Engineer: The target is the bacterial 3-deoxy-D-manno-octulosonate 8-phosphate phosphatase KdsC: MSLTWSETLLERAAEVRLAVFDVDGVMTDGRITYASDGSELKSFHSRDGLGLKALMRHGIEVAVITARQSNLVERRMAELGIERVLQGRNDKSSALDELMLACGVGLEQTAYAGDDLVDWPAMRRCGLKCVPADAAAFLRERADHVCSLPGGRGAVREICELILAGHGRLESWQESFV

The starting design is a 77-residue minibinder: MRRRRVRVVVKLSRGKGARRRLFGLKRLPDGTLVFEYPVRNPTEKDRRHVREFFEVVIRYYESRGADTSGIRLIFDD

This is the structural model for those sequences.
């Protein structure tokens, strides 16, 4: 058990069966980067990938909701084996309903990681609300967990570890590498 | 006179293949939709989770303009 997580937070994490992530500002640092030829770049953090795969291995559904459309997101999620990728979704609360229906879970069993006000309508409904360290202040004040790490620099990995800890799987997962 | 009870087993299906968008919903001959839950003799916590999921089902179909009056959640004792 991590000394940084309260018993209440771990109890919320223990209920999670679906973990939903925004991309920009959560899986990335939130920058929108164009090369001089107009092509778009995105940077994902490699440590997040191991955490996301660990969730899926332990039977926790992983999904992505983003308002943007990007082949880079499709490519990264395919590399990780994340099949539930909802792009071009401006109404994130409606997208969340689609995911919950597909996964057979309700709000108490759903975690949502967001970083800005557009995430709040969906995020406020969920049983576990997580934000990166550099999320908007409005969200940081209302989240169940404010990460110690920023978006695109380990926040997602931290959220994955919290969920694994709530399920009692964090230490055994870590020990499987020893 | 006792009402007939239908034992509802709510099963959370796991995704396998492309057609896993909706799961656990079965239609009985009388038109009732039934959720399969994979836990036998569910606890009150399990029942709460199933009720919350049922609210998701209702919300989803209502948002699509469907008549939800025929959708029921039944726990069989």
């Amino acid at each position: 058990m991590s000394l940084t997580w309260s018993e209440t937070l771990l109890e919320r994490a223990a209920e999670v069966r679906l973990a939903v992530f925004d991309v920009d500002g959560v899986m990335t640092d939130g920058r929108i980067t164009y090369a001089s030829d107009g092509s778009e770049l995105k940077s994902f953090h490699s440590r997040d990938g191991l955490g996301l795969k660990a969730l899926m291995r332990h039977g926790i559904e992983v999904a992505v909701i983003t308002a943007r459309q990007s082949n880079l997101v499709e490519r990264r999620m395919a590399e990780l084996g994340i099949e539930r990728v909802l792009q071009g979704r401006n109404d994130k609360s409606s997208a969340l309903d689609e995911l919950m229906l597909a996964c057979g879970v309700g709000l108490e069993q759903t975690a949502y990681a967001g970083d800005d006000l557009v995430d709040w309508p969906a995020m406020r409904r969920c049983g576990l609300k997580c934000v990166p360290a550099d999320a908007a202040a409005f969200l940081r004040e209302r989240a169940d967990h404010v990460c110690s790490l920023p978006g695109g620099r380990g926040a997602v990995r931290e959220i994955c570890e919290l969920i694994l800890a709530g399920h009692g799987r964090l230490e055994s997962w870590q020990e499987s590498f020893v | 006179m006792r009402r007939r009870r239908v034992r509802v087993v709510v099963k959370l299906s796991r995704g396998k293949g492309a057609r896993r968008r909706l799961f656990g919903l079965k239609r009985l001959p009388d038109g009732t939709l039934v959720f399969e839950y994979p836990v036998r003799n569910p606890t009150e916590k399990d029942r709460r989770h199933v009720r919350e999921f049922f609210e998701v089902v209702i919300r989803y179909y209502e948002s699509r303009g469907a008549d939800t009056s025929g959708i029921r959640l039944i726990f069989d004792d």

Where do they meet?

Analyst: The binder's first helix lies against the target helix running through Ser93, Asp97 and Leu101, and the following loop, Gly104 to Gln109. Target Glu15 and Arg125 also take part. Every structure here is computed, and every binding outcome is inferred from those models rather than measured.

Engineer: Call the best design so far the parent. What does Lys45→Tyr do to it?

Analyst: Binder Lys45, on the helix, rests against target Glu15 in a salt bridge. Predicted binding is greatly reduced. The variant has no reliable pose, plausibly because a neutral ring cannot replace the charge pairing.

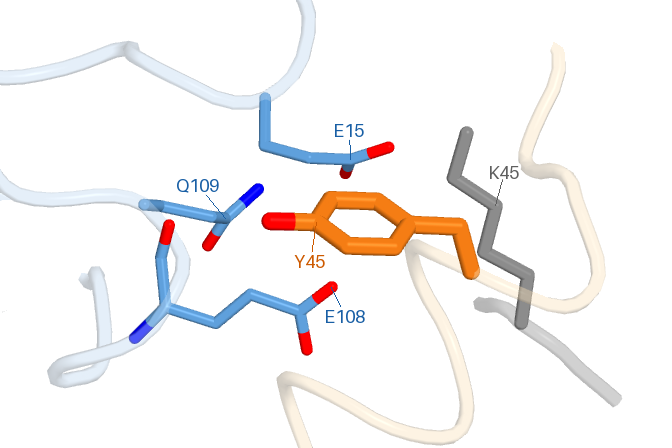
Lys45→Tyr near target Glu15, Glu108 and Gln109, with the old side chain gray, the new one orange and target residues blue. Dashes in these pictures mark polar contacts in a single prediction; some don't hold up in repeat predictions, and the text doesn't count them.

Engineer: And Arg48→Asn, a turn along?

Analyst: The arginine forms a salt bridge with target Glu108. Predicted binding is reduced, and the placement becomes uncertain. Asparagine is probably too short to reach the glutamate, and it lacks the charge.

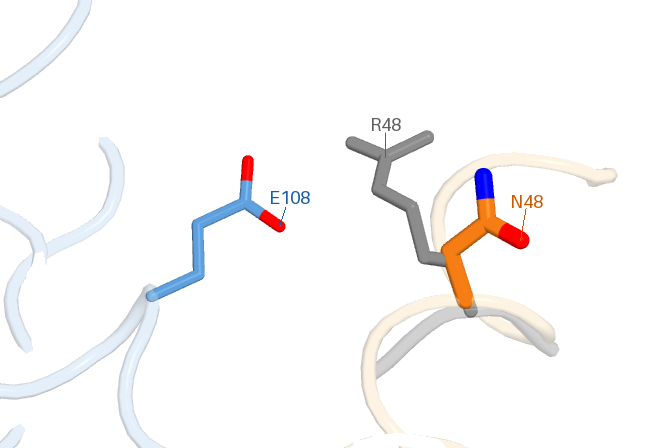
Arg48→Asn beside target Glu108.

Engineer: What about His49→Arg?

Analyst: This helix histidine hydrogen-bonds to target Glu15 and Gln109 and lies against Glu108 and Gln109. The mutation reduces predicted binding, leaving no dependable pose. Despite the acidic neighbours, histidine's size and bonding geometry seem to matter more than added positive charge.

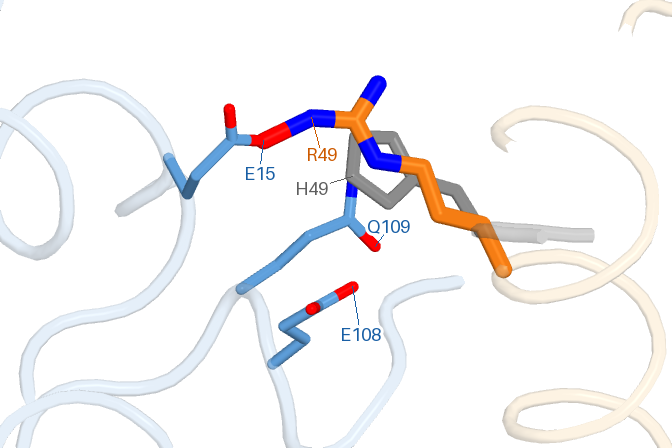
His49→Arg among target Glu15, Glu108 and Gln109.

Engineer: How does Glu52→Ala fare?

Analyst: Binder Glu52, also helical, touches target Glu108 and hydrogen-bonds to its backbone, though their negative charges sit close. Predicted binding is reduced. No clear pose emerges, suggesting that losing the hydrogen bond outweighs relieving the repulsion.

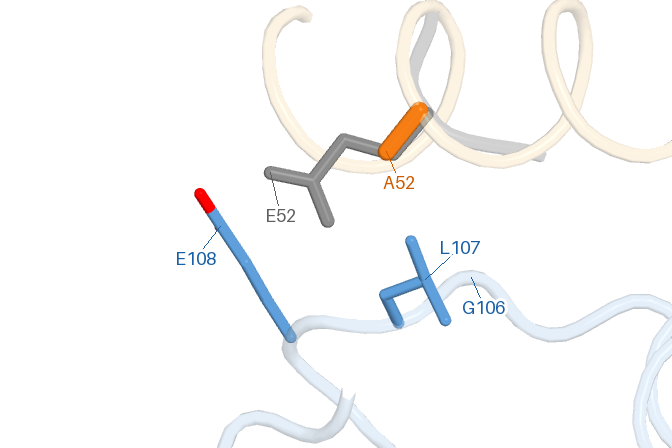
Glu52→Ala beside target Gly106, Leu107 and Glu108.

Engineer: And Phe53→Lys?

Analyst: The ring extends from the helix onto target Leu101, Gly104 and Val105. Predicted binding is sharply reduced, with no trustworthy placement. Lysine likely sacrifices the ring's packing and puts a charge against a nonpolar patch.

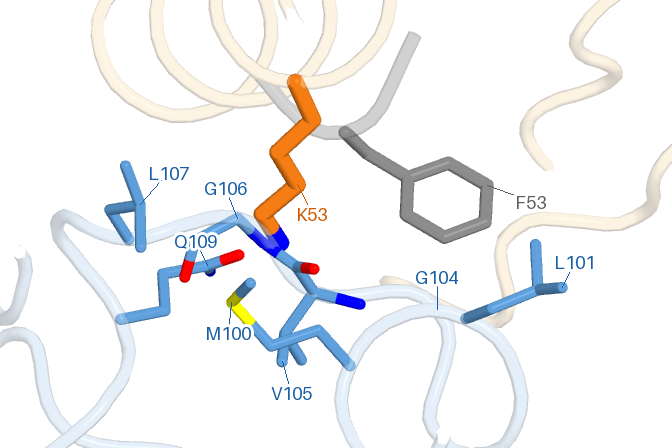
Phe53→Lys with target residues including Leu101, Gly104 and Val105.

Engineer: What happens with Arg21→Phe?

Analyst: Binder Arg21 sits in a loop without lasting target contact. The variant shows reduced predicted binding and an uncertain pose. The contacts do not explain why.

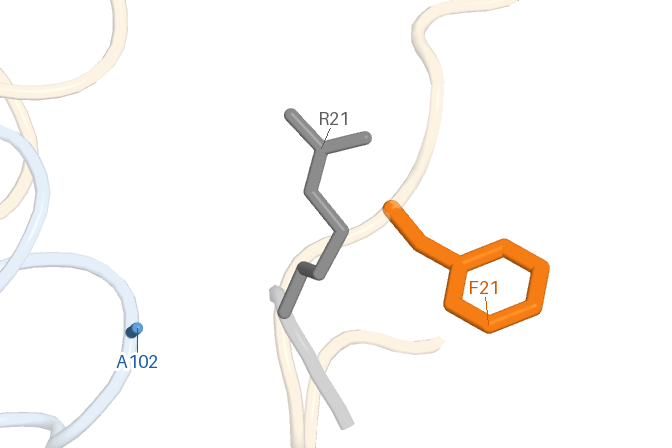
Arg21→Phe near target Ala102.

Engineer: What about Arg59→Lys, on the helix?

Analyst: The arginine hydrogen-bonds to target Ser93, forms a salt bridge with Asp97, and touches both Asp97 and the like-charged Arg125. Predicted binding is reduced, and the variant cannot be placed reliably. Since the charge is retained, arginine's reach and broad hydrogen-bonding group probably matter.

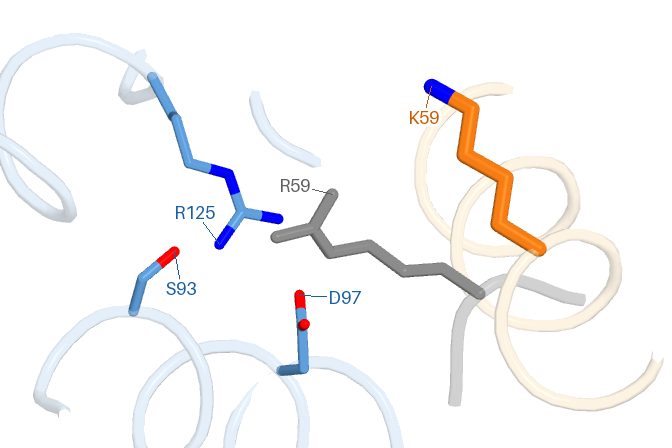
Arg59→Lys among target Ser93, Asp97 and Arg125.

Engineer: And Leu12→Phe?

Analyst: Leu12, on the binder's first strand, has no persistent target contact. Predicted binding is essentially unchanged, so the parent stays. Phenylalanine makes no lasting contact either, and binder Phe23 loses its contact with target Ala102 at no evident cost.

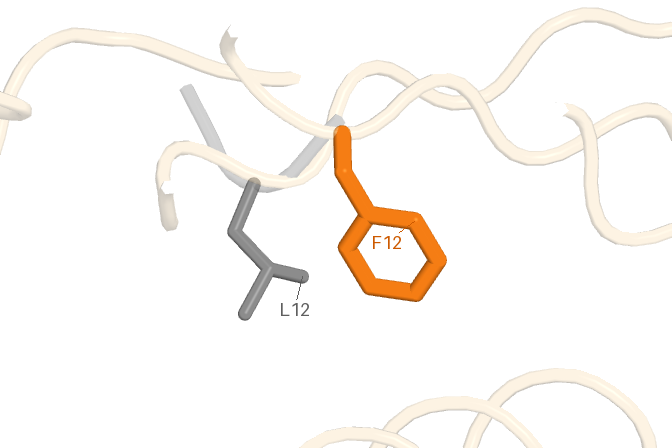
Leu12→Phe, with no target residue close enough to draw.

Engineer: What does Arg48→Leu do?

Analyst: It replaces the arginine paired with target Glu108. Predicted binding is greatly reduced, without a credible pose. Both a polar and a nonpolar neutral replacement lose ground here, which points to a need for the salt bridge.

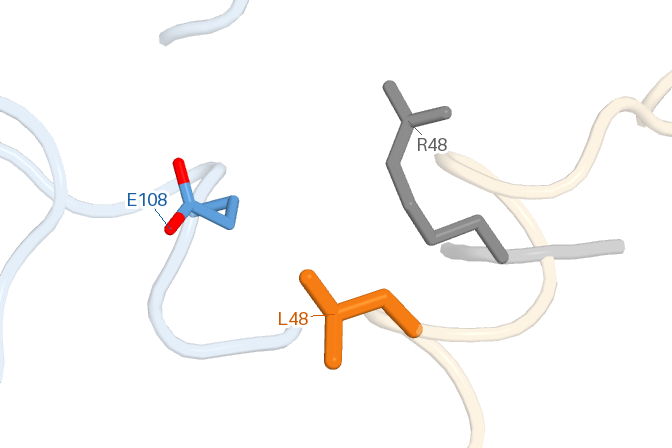
Arg48→Leu beside target Glu108.

Engineer: And Glu52→Asp?

Analyst: This shortens the side chain that bonds to the backbone of target Glu108. Predicted binding is improved, and the variant becomes the parent. Asp52 nestles against target Gly106 and Leu107 and hydrogen-bonds to the backbones of both Leu107 and Glu108. The like charge remains nearby, so the gain probably comes from a shorter carboxylate fitting the loop backbone, with bonds that alanine's side chain cannot offer.

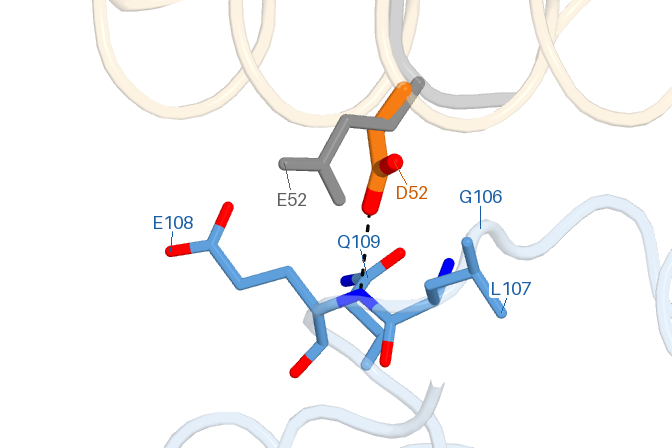
Glu52→Asp against target Gly106, Leu107, Glu108 and Gln109.

Engineer: How does Ala18→Ser fare on that parent?

Analyst: Ala18 is a binder loop residue with no regular target contact. Predicted binding is effectively unchanged. Serine finds no partner on the target either and is not kept.

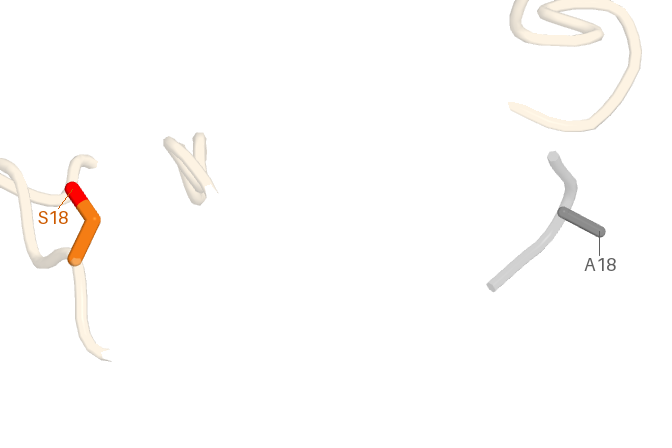
Ala18→Ser, with no target residue within drawing range.

Engineer: What about Tyr37→Pro?

Analyst: In this parent, Tyr37 on the binder's third strand hydrogen-bonds to target Gln109 and the backbone of Gly104. The mutation leaves predicted binding about the same and is not carried forward. Proline loses those bonds and the pose shifts, so they may be dispensable, or the shift may compensate.

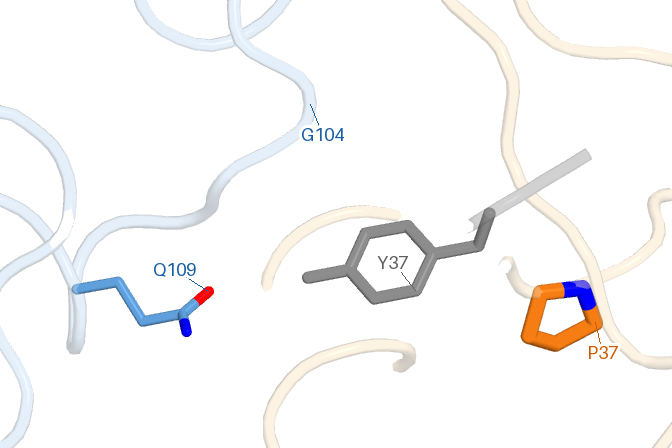
Tyr37→Pro near target Gly104 and Gln109.

Engineer: And Tyr37→Ala?

Analyst: It removes the same tyrosine, bonded to target Gly104 and Gln109. Again predicted binding is roughly unchanged, and the parent stands. Alanine has no lasting target contact; binder Arg48 gains packing against target Glu108, while binder Val57 loses touch with target Leu101. Together, these variants suggest the tyrosine is not essential.

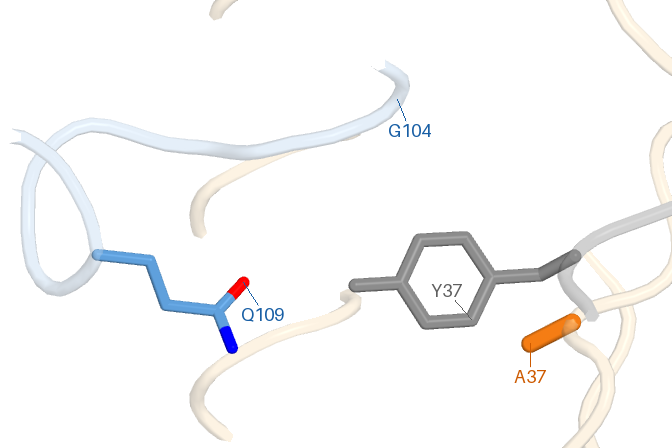
Tyr37→Ala near target Gly104 and Gln109.

Engineer: What happens with Gly17→Ser?

Analyst: Binder Gly17 lies in a loop, making no sustained target contact. Predicted binding is improved, so Ser17 joins Asp52 in the parent. Serine makes no sustained contact itself, but binder Phe23 now meets target Cys103 and Gly104, and binder Phe35 meets target Leu101. Replacing a flexible glycine may settle the loop and help position those rings.

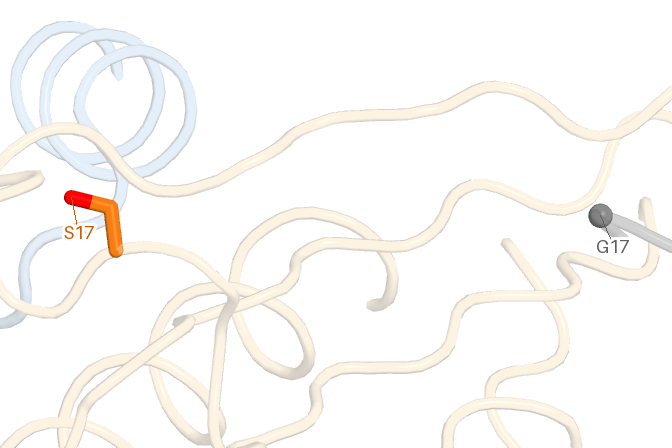
Gly17→Ser, with no target residue near enough to show.

Engineer: And Leu22→Pro?

Analyst: Binder Leu22 is another loop residue without a regular target partner. The mutation improves predicted binding and is carried forward. Proline only grazes target Arg17, which hardly explains the gain. Its ring may hold the backbone in a useful shape next to binder Phe23.

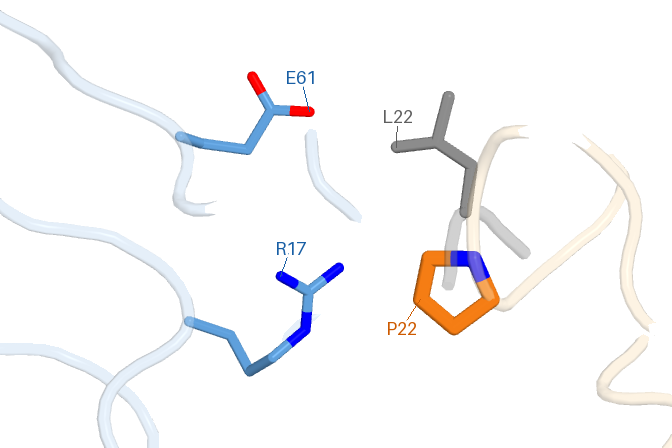
Leu22→Pro near target Arg17 and Glu61.

Engineer: What does Arg64→Lys do?

Analyst: In the current parent, Arg64 on the binder helix forms a salt bridge with target Glu98. Predicted binding is greatly reduced. Lysine holds no lasting contact, and packing is lost between binder Val57 and target Leu101, and between binder Tyr60 and target Asp97. Arginine's longer reach may anchor this part of the helix.

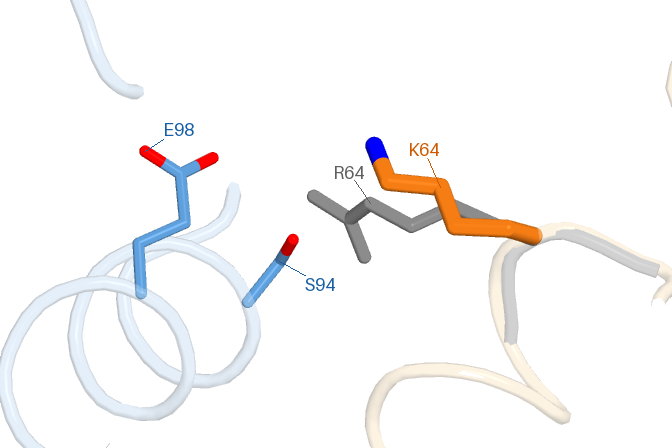
Arg64→Lys near target Ser94 and Glu98.

Engineer: And Pro22→Ala?

Analyst: This replaces the loop proline that brushes target Arg17. Predicted binding is sharply reduced. Alanine has no persistent contact, but so faint a touch seems too little to explain the drop. With leucine and alanine both trailing proline, backbone restraint is the likelier reason.

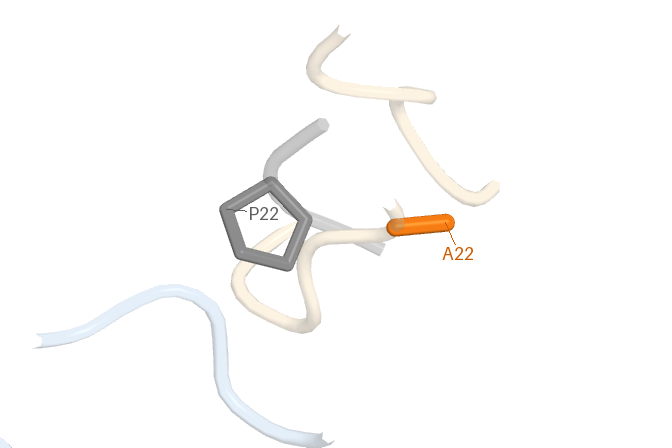
Pro22→Ala, with no target residue close enough to draw.

Engineer: Which design is best overall?

Analyst: The one carrying Gly17→Ser/Leu22→Pro/Glu52→Asp. Its predicted binding is greatly improved over the start, and its interface is modelled with confidence. Its sequence is: MRRRRVRVVVKLSRGKSARRRPFGLKRLPDGTLVFEYPVRNPTEKDRRHVRDFFEVVIRYYESRGADTSGIRLIFDD

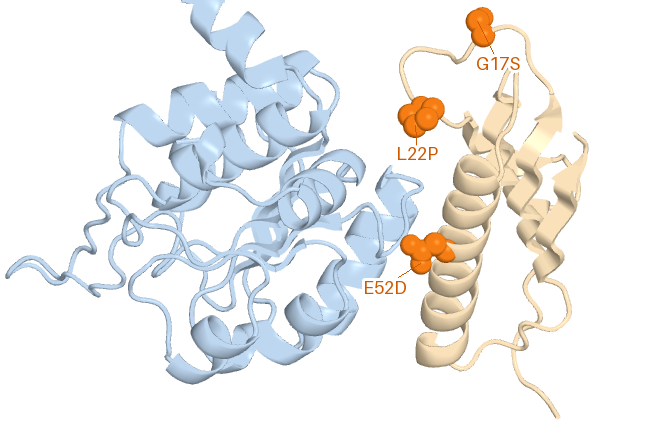
The final complex, with the target pale blue, the binder pale orange and side chains that differ from the start as orange spheres.

Engineer: So what does this target want from a binder?

Analyst: The predictions favor a helix with a nonpolar centre and specific polar contacts around it. Binder Phe53, Val56, Val57 and Tyr60 cover the patch around target Met100 and Leu101, with Phe23 and Phe35 adding aromatic packing.

Around that centre, they favor lysine at binder position 45 for target Glu15, and arginines at 48, 59 and 64 for target Glu108, Asp97 and Glu98, respectively. Histidine at 49 links target Glu15 and Gln109, while a short aspartate at 52 bonds to the target loop's backbone. In the binder loop, serine at 17 and proline at 22 are preferred, probably for shape.

They disfavor a charge in place of binder Phe53, neutral replacements at 45 or 48, arginine at 49, alanine at 22 or 52, and phenylalanine at 21. Even lysine for arginine at 59 or 64 reduces predicted binding, so matching the target's charge appears insufficient without the reach and geometry to go with it.